# Recognition of a helix and strand on a CRISPR-associated protein by a nanobody

An asparagine presented its amide, both a hydrogen-bond donor and acceptor, from a helix otherwise lined with charged and aliphatic side chains. This helix and an adjacent strand formed the site on the target, a Fusobacteriales CRISPR-associated protein or possibly one domain of it. The binder was a 118-residue nanobody, numbered sequentially. All structures and binding effects described here came from model predictions, and none is an experimental finding.

Target: MKHKVIVFLSHDLDDIQKNELKVKYGVEEIIFLPEDLQKIWSNVFCDENYVKDLEKLKIFMNNNLKEKDCIIAQGNWGYVYTLVTEAKKNGFIPLYGFSYRDGEDKIVNGEKVRISKFKHVKFMEY

Starting nanobody: QVQLQESGGGLVQAGGSLRLSCAASAATFRNNNMGWYRQAPGKERAAAAAATTGGDTVAADSVKGRFTISRDNAKNTVYLQMNSLKPEDTAVYYCAAWESRRLTTDYWGQGTQVTVSS

Predicted structure:
Amino acid sequence: MKHKVIVFLSHDLDDIQKNELKVKYGVEEIIFLPEDLQKIWSNVFCDENYVKDLEKLKIFMNNNLKEKDCIIAQGNWGYVYTLVTEAKKNGFIPLYGFSYRDGEDKIVNGEKVRISKFKHVKFMEY
Amino acid sequence: QVQLQESGGGLVQAGGSLRLSCAASAATFRNNNMGWYRQAPGKERAAAAAATTGGDTVAADSVKGRFTISRDNAKNTVYLQMNSLKPEDTAVYYCAAWESRRLTTDYWGQGTQVTVSS
């Protein structure tokens, strides 16, 4: 079965992450959020639209996925919790990226600066 | 024109080893992720292993620790080393390639049969 994934992230996936989805979860298609929904995910505000905007995301997810399709969800805790809960209820597989923090000291303009980056290890199921 | 050509399939006893090769044109190899898919009788084709252009690899849980994908940039060839073979590994094995930024497979080989006898 060829499966799909919706990516609820504020950043792009790299090639090893995409290959992991392909190999481990049978994903052959990424469904990107439409621009308006991507803005909602990337800029969650505590205002009168909070619940309404979350509902738009849930509807999009439910309309575009079938059993054993995936989501990746990382961001606002309330939104992630709600989407993960809804995904499990509908038989979708909610994932997050497990990463290690990896830091490195560099000299920038004569000053030592700690540069931190995250190294993807694998996707984990919620 | 053939973009990907598999070889090395055949009959092998359970517990045995086999190495598949996939020769690619330089253009297809240079900028693509490479992978091996398999299709067992009555099953849908599924990815078994993949390698990025930089050589990072991933394998399906069903073959992890037994199958190893590798790339030889000098020969424009990707390999699948299959160890500790089981009858369940019986399938047609396909070489596949896709652009480094994509998920959808762009190129498929013709397939090579691997049969594992008990």

The asparagine, target N19, initially formed hydrogen bonds with binder N33 and W98. The nanobody's CDR2 loop covered the helix from D15 to V23, while CDR3 reached target K18, K22 and the stretch from V27 to I30. A script chose the mutations, and each variant was made from and compared with the incumbent, the best design up to that point.

## Variant 1

The binding call for N32H in CDR1, with T52S, D56N and V58Y in CDR2, was a predicted gain. Binder Y58 exchanged valine's contact with target I16 for one with K24, while still covering N19, E20 and V23. N56 gained a backbone hydrogen bond to target N19, which lost its bonds to binder N33 and W98. S52 retained only target D15, and position 32 stayed off the interface.

The broader ring and the removal of a negative charge near target D15 may both have helped, though neither was tested alone. This variant became the incumbent.

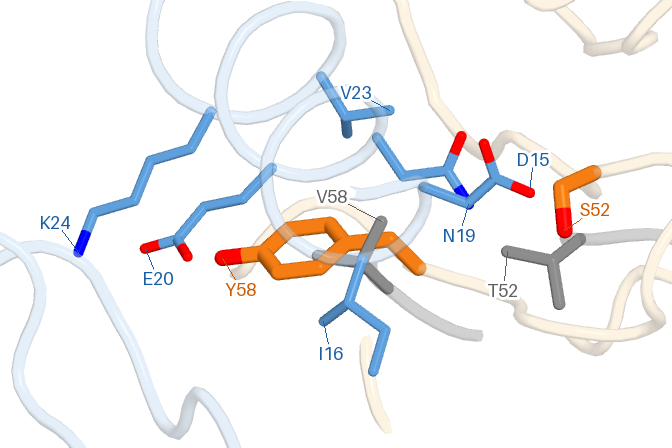
V58Y and T52S beside target D15, I16, N19, E20, V23 and K24, with old side chains gray, new ones orange and target residues blue. Here and below, any dashes link polar atoms that lie close in one sampled model; the text goes by what most predictions agree on, which may be fewer bonds.

## Variant 2

The binder was changed by N33L in CDR1 and A50T in CDR2. What followed for predicted binding was severe impairment. Binder A50 had rested against target N19, but threonine met V23 instead, and L33 only grazed D15 and N19. Binder N56 lost its bond to N19, and Y58 lost target K24. Added bulk near the asparagine may have shifted CDR2 on the helix.

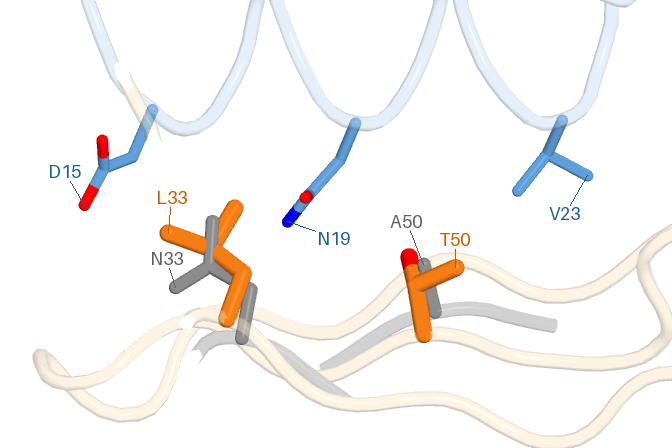
A50T and N33L with target D15, N19 and V23.

## Variant 3

After A50G and Y58L in CDR2 and L103Y in CDR3, the binder was expected to bind more loosely. Y103 preserved leucine's contacts, reached target E29 and added hydrogen bonds to the backbone of K22 and V27. However, L58 gave up target N19 and K24, and binder S52 left D15. The backbone bond to N19 passed from binder N56 to G50. Thinner coverage of the helix may have outweighed the additions in CDR3.

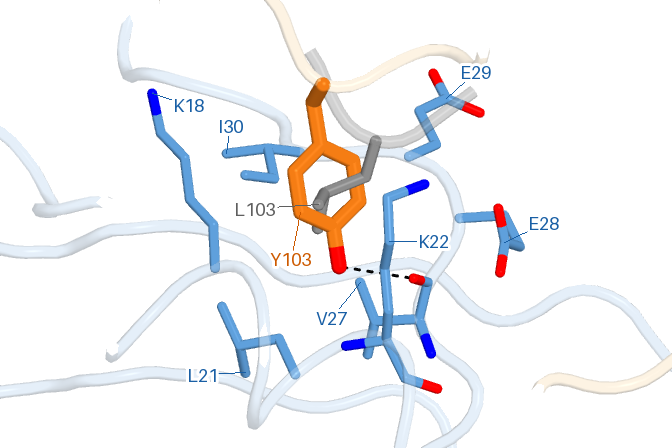
L103Y among target K18, L21, K22, V27, E28, E29 and I30.

## Variant 4

N33S in CDR1 and T105I in CDR3 made predicted binding stronger. Position 33 had no lasting contact before or after. Binder T105 had hydrogen-bonded to target K22 and E28, whereas isoleucine simply lay against E28. Binder Y37 lost its bond to E28, and L103 left target V27.

Meanwhile, binder R101 and R102 settled against target F32, and R102 formed a backbone-to-backbone hydrogen bond with I30. Strand pairing and an aromatic contact plausibly repaid the loss of polar bonds that compete with water. The pair was carried forward in a new incumbent.

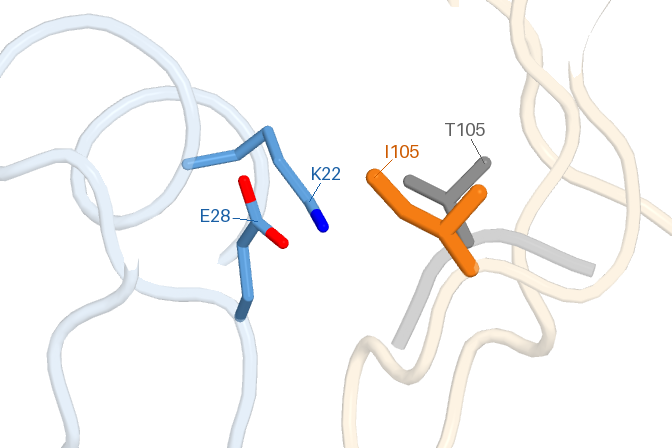
T105I beside target K22 and E28.

## Variant 5

The R30S and S100T substitutions, in CDR1 and CDR3, sharply reduced predicted affinity for the target. No reliable complex emerged. Binder R30 had made no persistent contact, and S100 had bonded to target K18 through its backbone, which threonine shares. The contacts did not explain the loss.

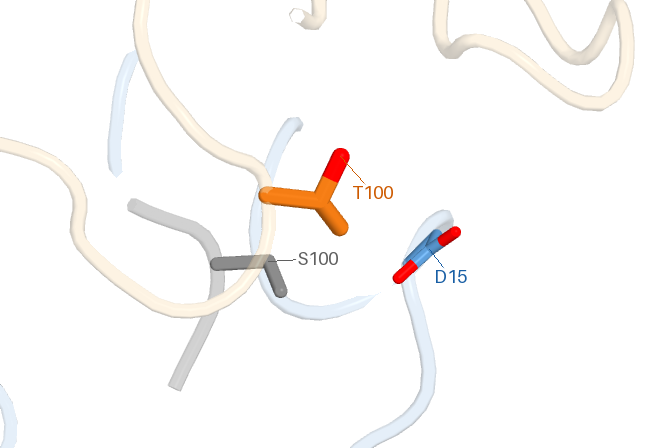
S100T with target D15.

## Variant 6

The binding call for N56R in CDR2 and S100G in CDR3 was a large predicted loss, with the binder's placement uncertain. In the incumbent, N56 touched target I16, and the backbones of N56 and S100 bonded to target N19 and K18, respectively. A long arginine or a flexible glycine could have disturbed these attachments to the helix.

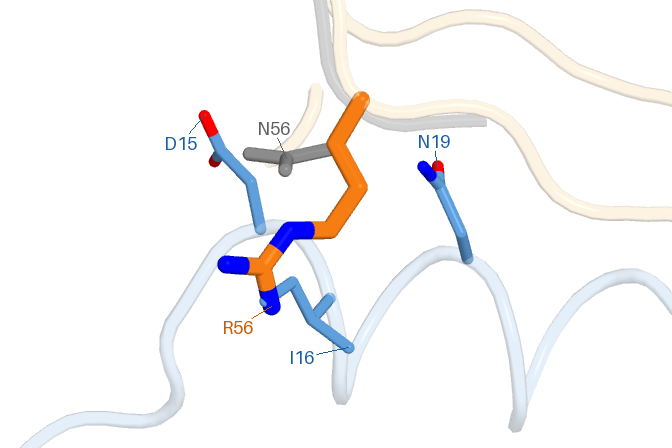
N56R laid onto the earlier design's pose, near target D15, I16 and N19.

## Variant 7

The binder received A50L in CDR2, with R101F and R102G in CDR3. Predicted binding was heavily impaired, and no dependable pose remained. Leucine may have crowded target N19, which alanine had touched. Both arginines had lain against target F32. Phenylalanine could in principle do likewise, but glycine offered no side chain and may have loosened the pairing with target I30.

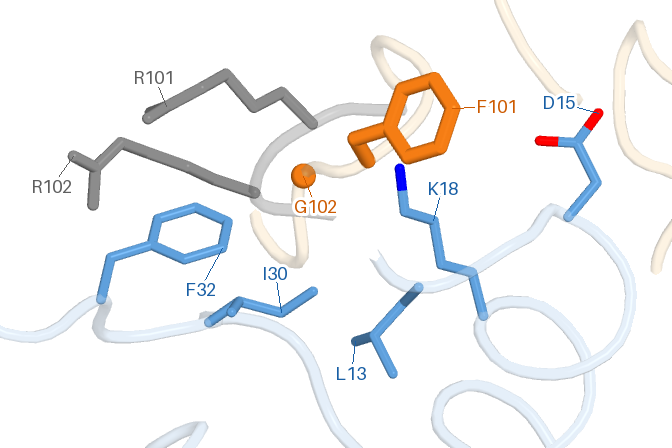
R101F and R102G superimposed on the earlier pose, with target L13, D15, K18, I30 and F32.

## Variant 8

After A50P and T57S, both in CDR2, the binder was predicted to bind far more loosely and could not be placed with confidence. Binder T57 had only brushed target N19, while A50 sat against it. Proline lacks a backbone amide hydrogen and restricts the chain, making it the likelier, though unproven, cause.

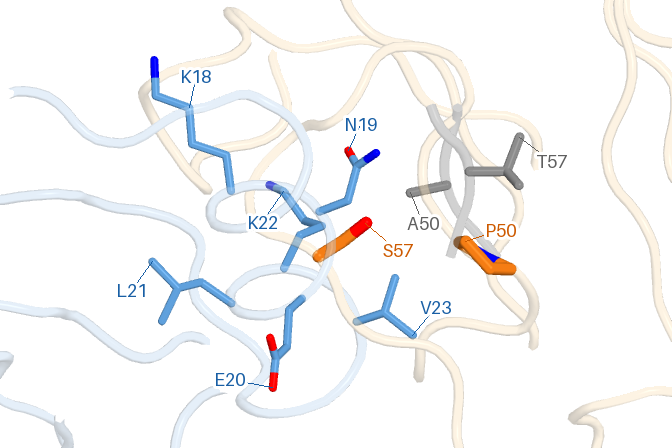
A50P and T57S overlaid on the earlier pose, beside the target helix from K18 to V23.

## Variant 9

T57N in CDR2, together with R102F, L103H and I105W in CDR3, made modelled binding much weaker. The geometry of the complex was unresolved. Binder T57 had been marginal, but R102 had engaged target I30 and F32, L103 had met K18, K22 and I30, and I105 had covered E28. Rigid rings may have fitted poorly where aliphatic chains had followed this surface.

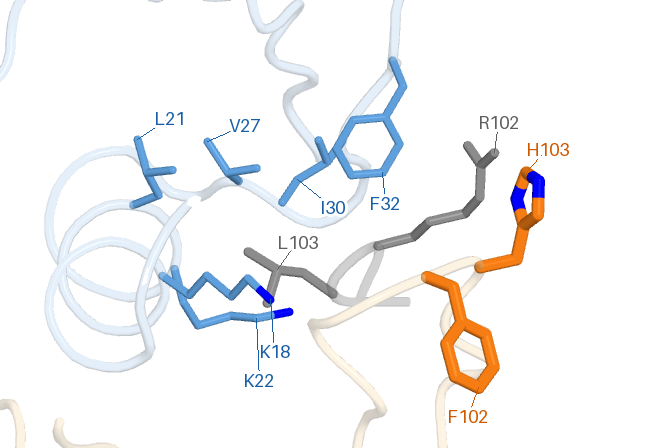
L103H and R102F placed on the earlier pose, with target K18, L21, K22, V27, I30 and F32.

## Variant 10

The CDR2 substitutions S52L, N56M and Y58L, combined with L103I in CDR3, reduced predicted affinity. L52 met target N19 instead of D15, M56 kept I16 without the backbone bond to N19, and L58 lost K24. I103 added contact with N19, and binder W98 and S100 also bonded to it.

However, binder R102 lost its pairing with target I30, and R101 left F32. Gathering contacts around the asparagine apparently did not compensate for those surrendered elsewhere.

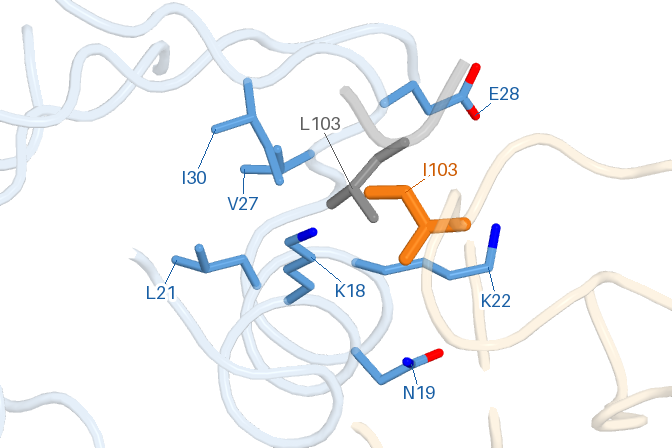
L103I with target K18, N19, L21, K22, V27, E28 and I30.

## Variant 11

For A50L in CDR2 and W98H in CDR3, the predicted binding call was a steep loss, without a trustworthy pose. Binder W98 had lain against target K22, and histidine offered less surface for the lysine's hydrocarbon chain. Leucine again replaced the small alanine facing target N19. Its recurrence suggested crowding, although it was never tested alone.

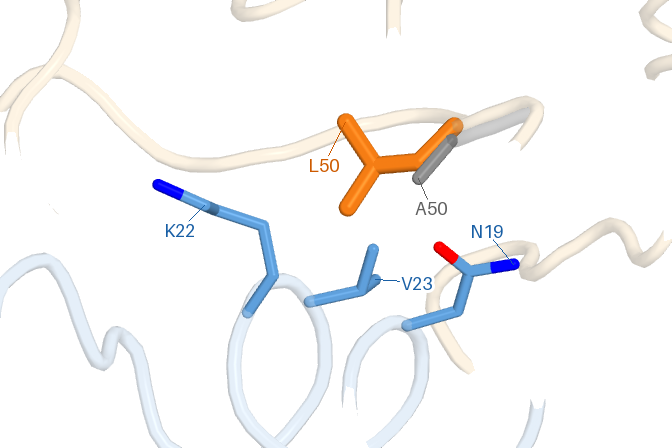
A50L mapped onto the earlier pose, facing target N19, K22 and V23.

## Variant 12

The binder was altered by G54H in CDR2 and R102I in CDR3. The computed result was a major impairment of binding. H54 formed a hydrogen bond to target D15, which glycine had scarcely reached. I102 preserved the backbone pairing with target I30 but lost F32. Arginine's reach to that ring may have mattered, or replacing glycine may have strained CDR2.

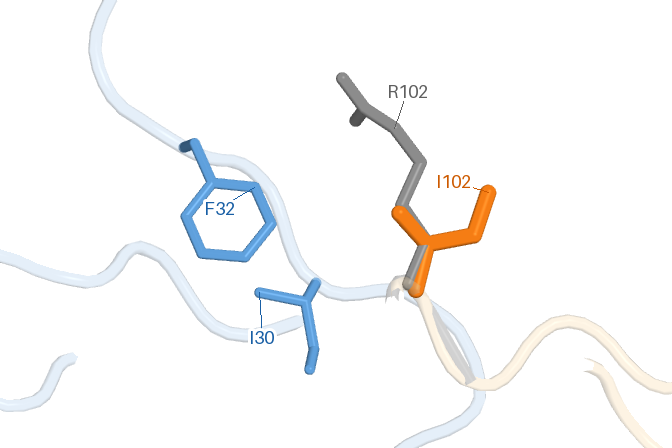
R102I beside target I30 and F32.

## Variant 13

After N56G and Y58W in CDR2 and R101N and T104L in CDR3, the binder was expected to bind much more loosely. No credible arrangement was found. Glycine removed the side chain that met target I16, tryptophan enlarged the ring over N19 and V23, and asparagine shortened the chain that reached F32. Binder T104 had only skimmed target E28. The contributions could not be separated.

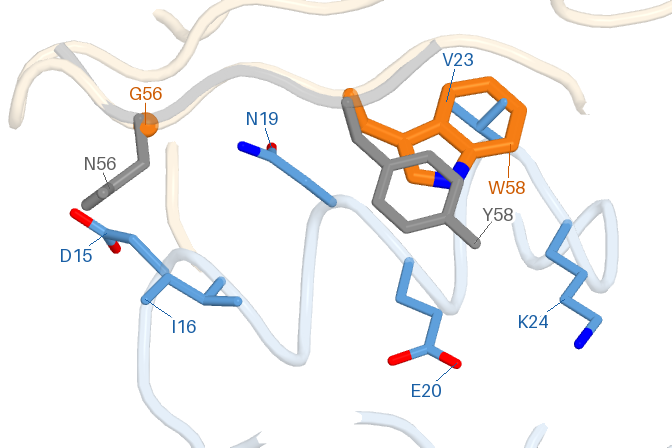
Y58W and N56G laid over the earlier pose, with target D15, I16, N19, E20, V23 and K24.

## Variant 14

S33D in CDR1, Y58K in CDR2, and E99S and I105V in CDR3 left predicted binding about the same. Binder positions 33 and 99 remained off the interface. K58 kept target N19 and E20 but lost V23 and K24, and V105 contacted E28 only faintly. Binder Y37 regained its hydrogen bond to E28. That bond, and lysine's charge near acidic E20, may have offset the lost packing. The incumbent was retained.

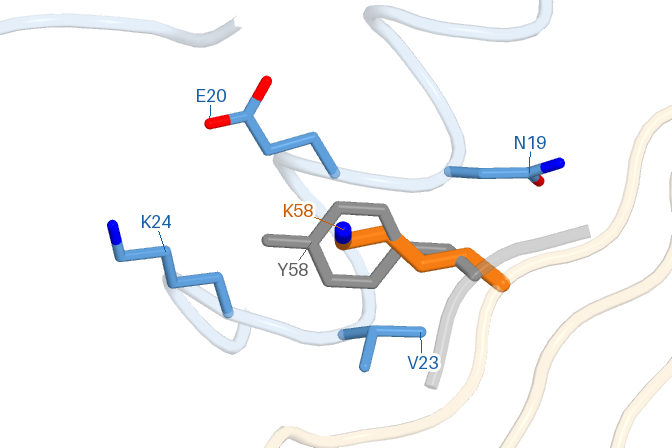
Y58K with target N19, E20, V23 and K24.

## Variant 15

The substitutions A51S and Y58R in CDR2 and R102V and T104S in CDR3 greatly reduced predicted affinity and left the pose in doubt. Binder A51 and T104 had contributed little or no contact. Since lysine had been tolerated in place of Y58, positive charge alone seemed an unlikely cause. Valine, like isoleucine, may have been too short at position 102 to reach target F32.

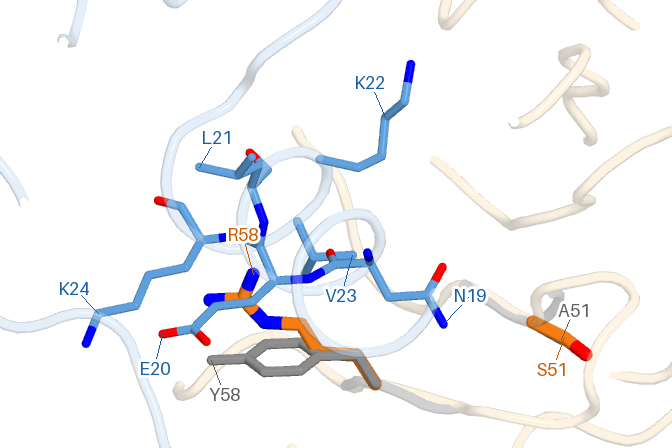
Y58R and A51S set onto the earlier pose, beside the target helix from N19 to K24.

## Variant 16

The binding call for T28I in CDR1, with E99D and S100T in CDR3, was a predicted gain. Binder positions 28 and 99 made no sustained contact before or after. T100 kept serine's backbone bond to target K18, while binder L103 lost side-chain contact with K22. The contacts did not account for the improvement. S100T had also appeared in variant 5, so its effect depended on context or R30S was responsible there. This variant became the incumbent.

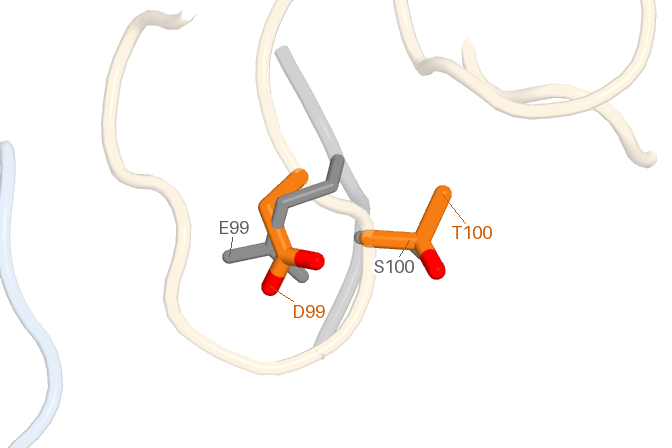
S100T and E99D, with no target residue close enough to be drawn.

## The resulting design

Variant 16 was the best overall, with a confidently modelled interface and far better predicted binding than the start. It combined the mutations of variants 1, 4 and 16.

Final nanobody: QVQLQESGGGLVQAGGSLRLSCAASAAIFRNHSMGWYRQAPGKERAAAAAASTGGNTYAADSVKGRFTISRDNAKNTVYLQMNSLKPEDTAVYYCAAWDTRRLTIDYWGQGTQVTVSS

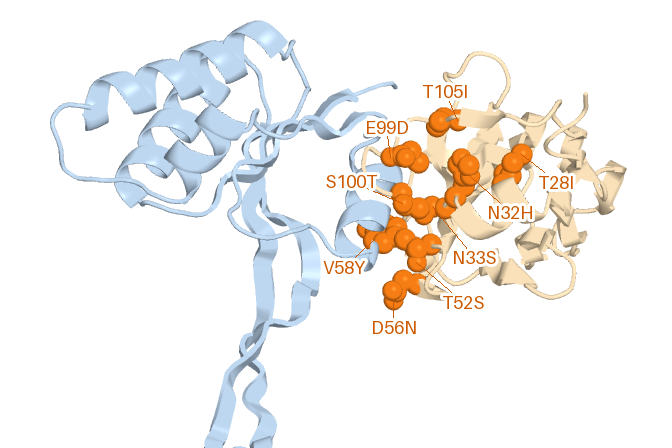
The whole final complex, with the target pale blue, the binder pale orange and side chains that differ from the start as orange spheres.

## What the predictions favored

Because mutations always came in groups, the preferences at single positions remained inferences. Along the helix, the predictions favored a small alanine at binder position 50 against target N19, with compact polar S52 and N56 near D15 and I16. Y58 spanned target N19, E20, V23 and K24, although lysine was tolerated in one combination. Framework A47 and E44 met target V23 and M1, respectively.

In CDR3, they favored aromatic W98 against target K22, long arginines at 101 and 102 against F32, and aliphatic L103 and I105 against K18, I30 and E28. Backbone hydrogen bonds linked binder N56, T100, R102 and L103 to target N19, K18, I30 and K22, respectively.

The changes to avoid, by these predictions, were replacing binder A50 or L103, shortening R102, and adding hydrogen bonds at the expense of contact with either the target helix or the I30–F32 edge.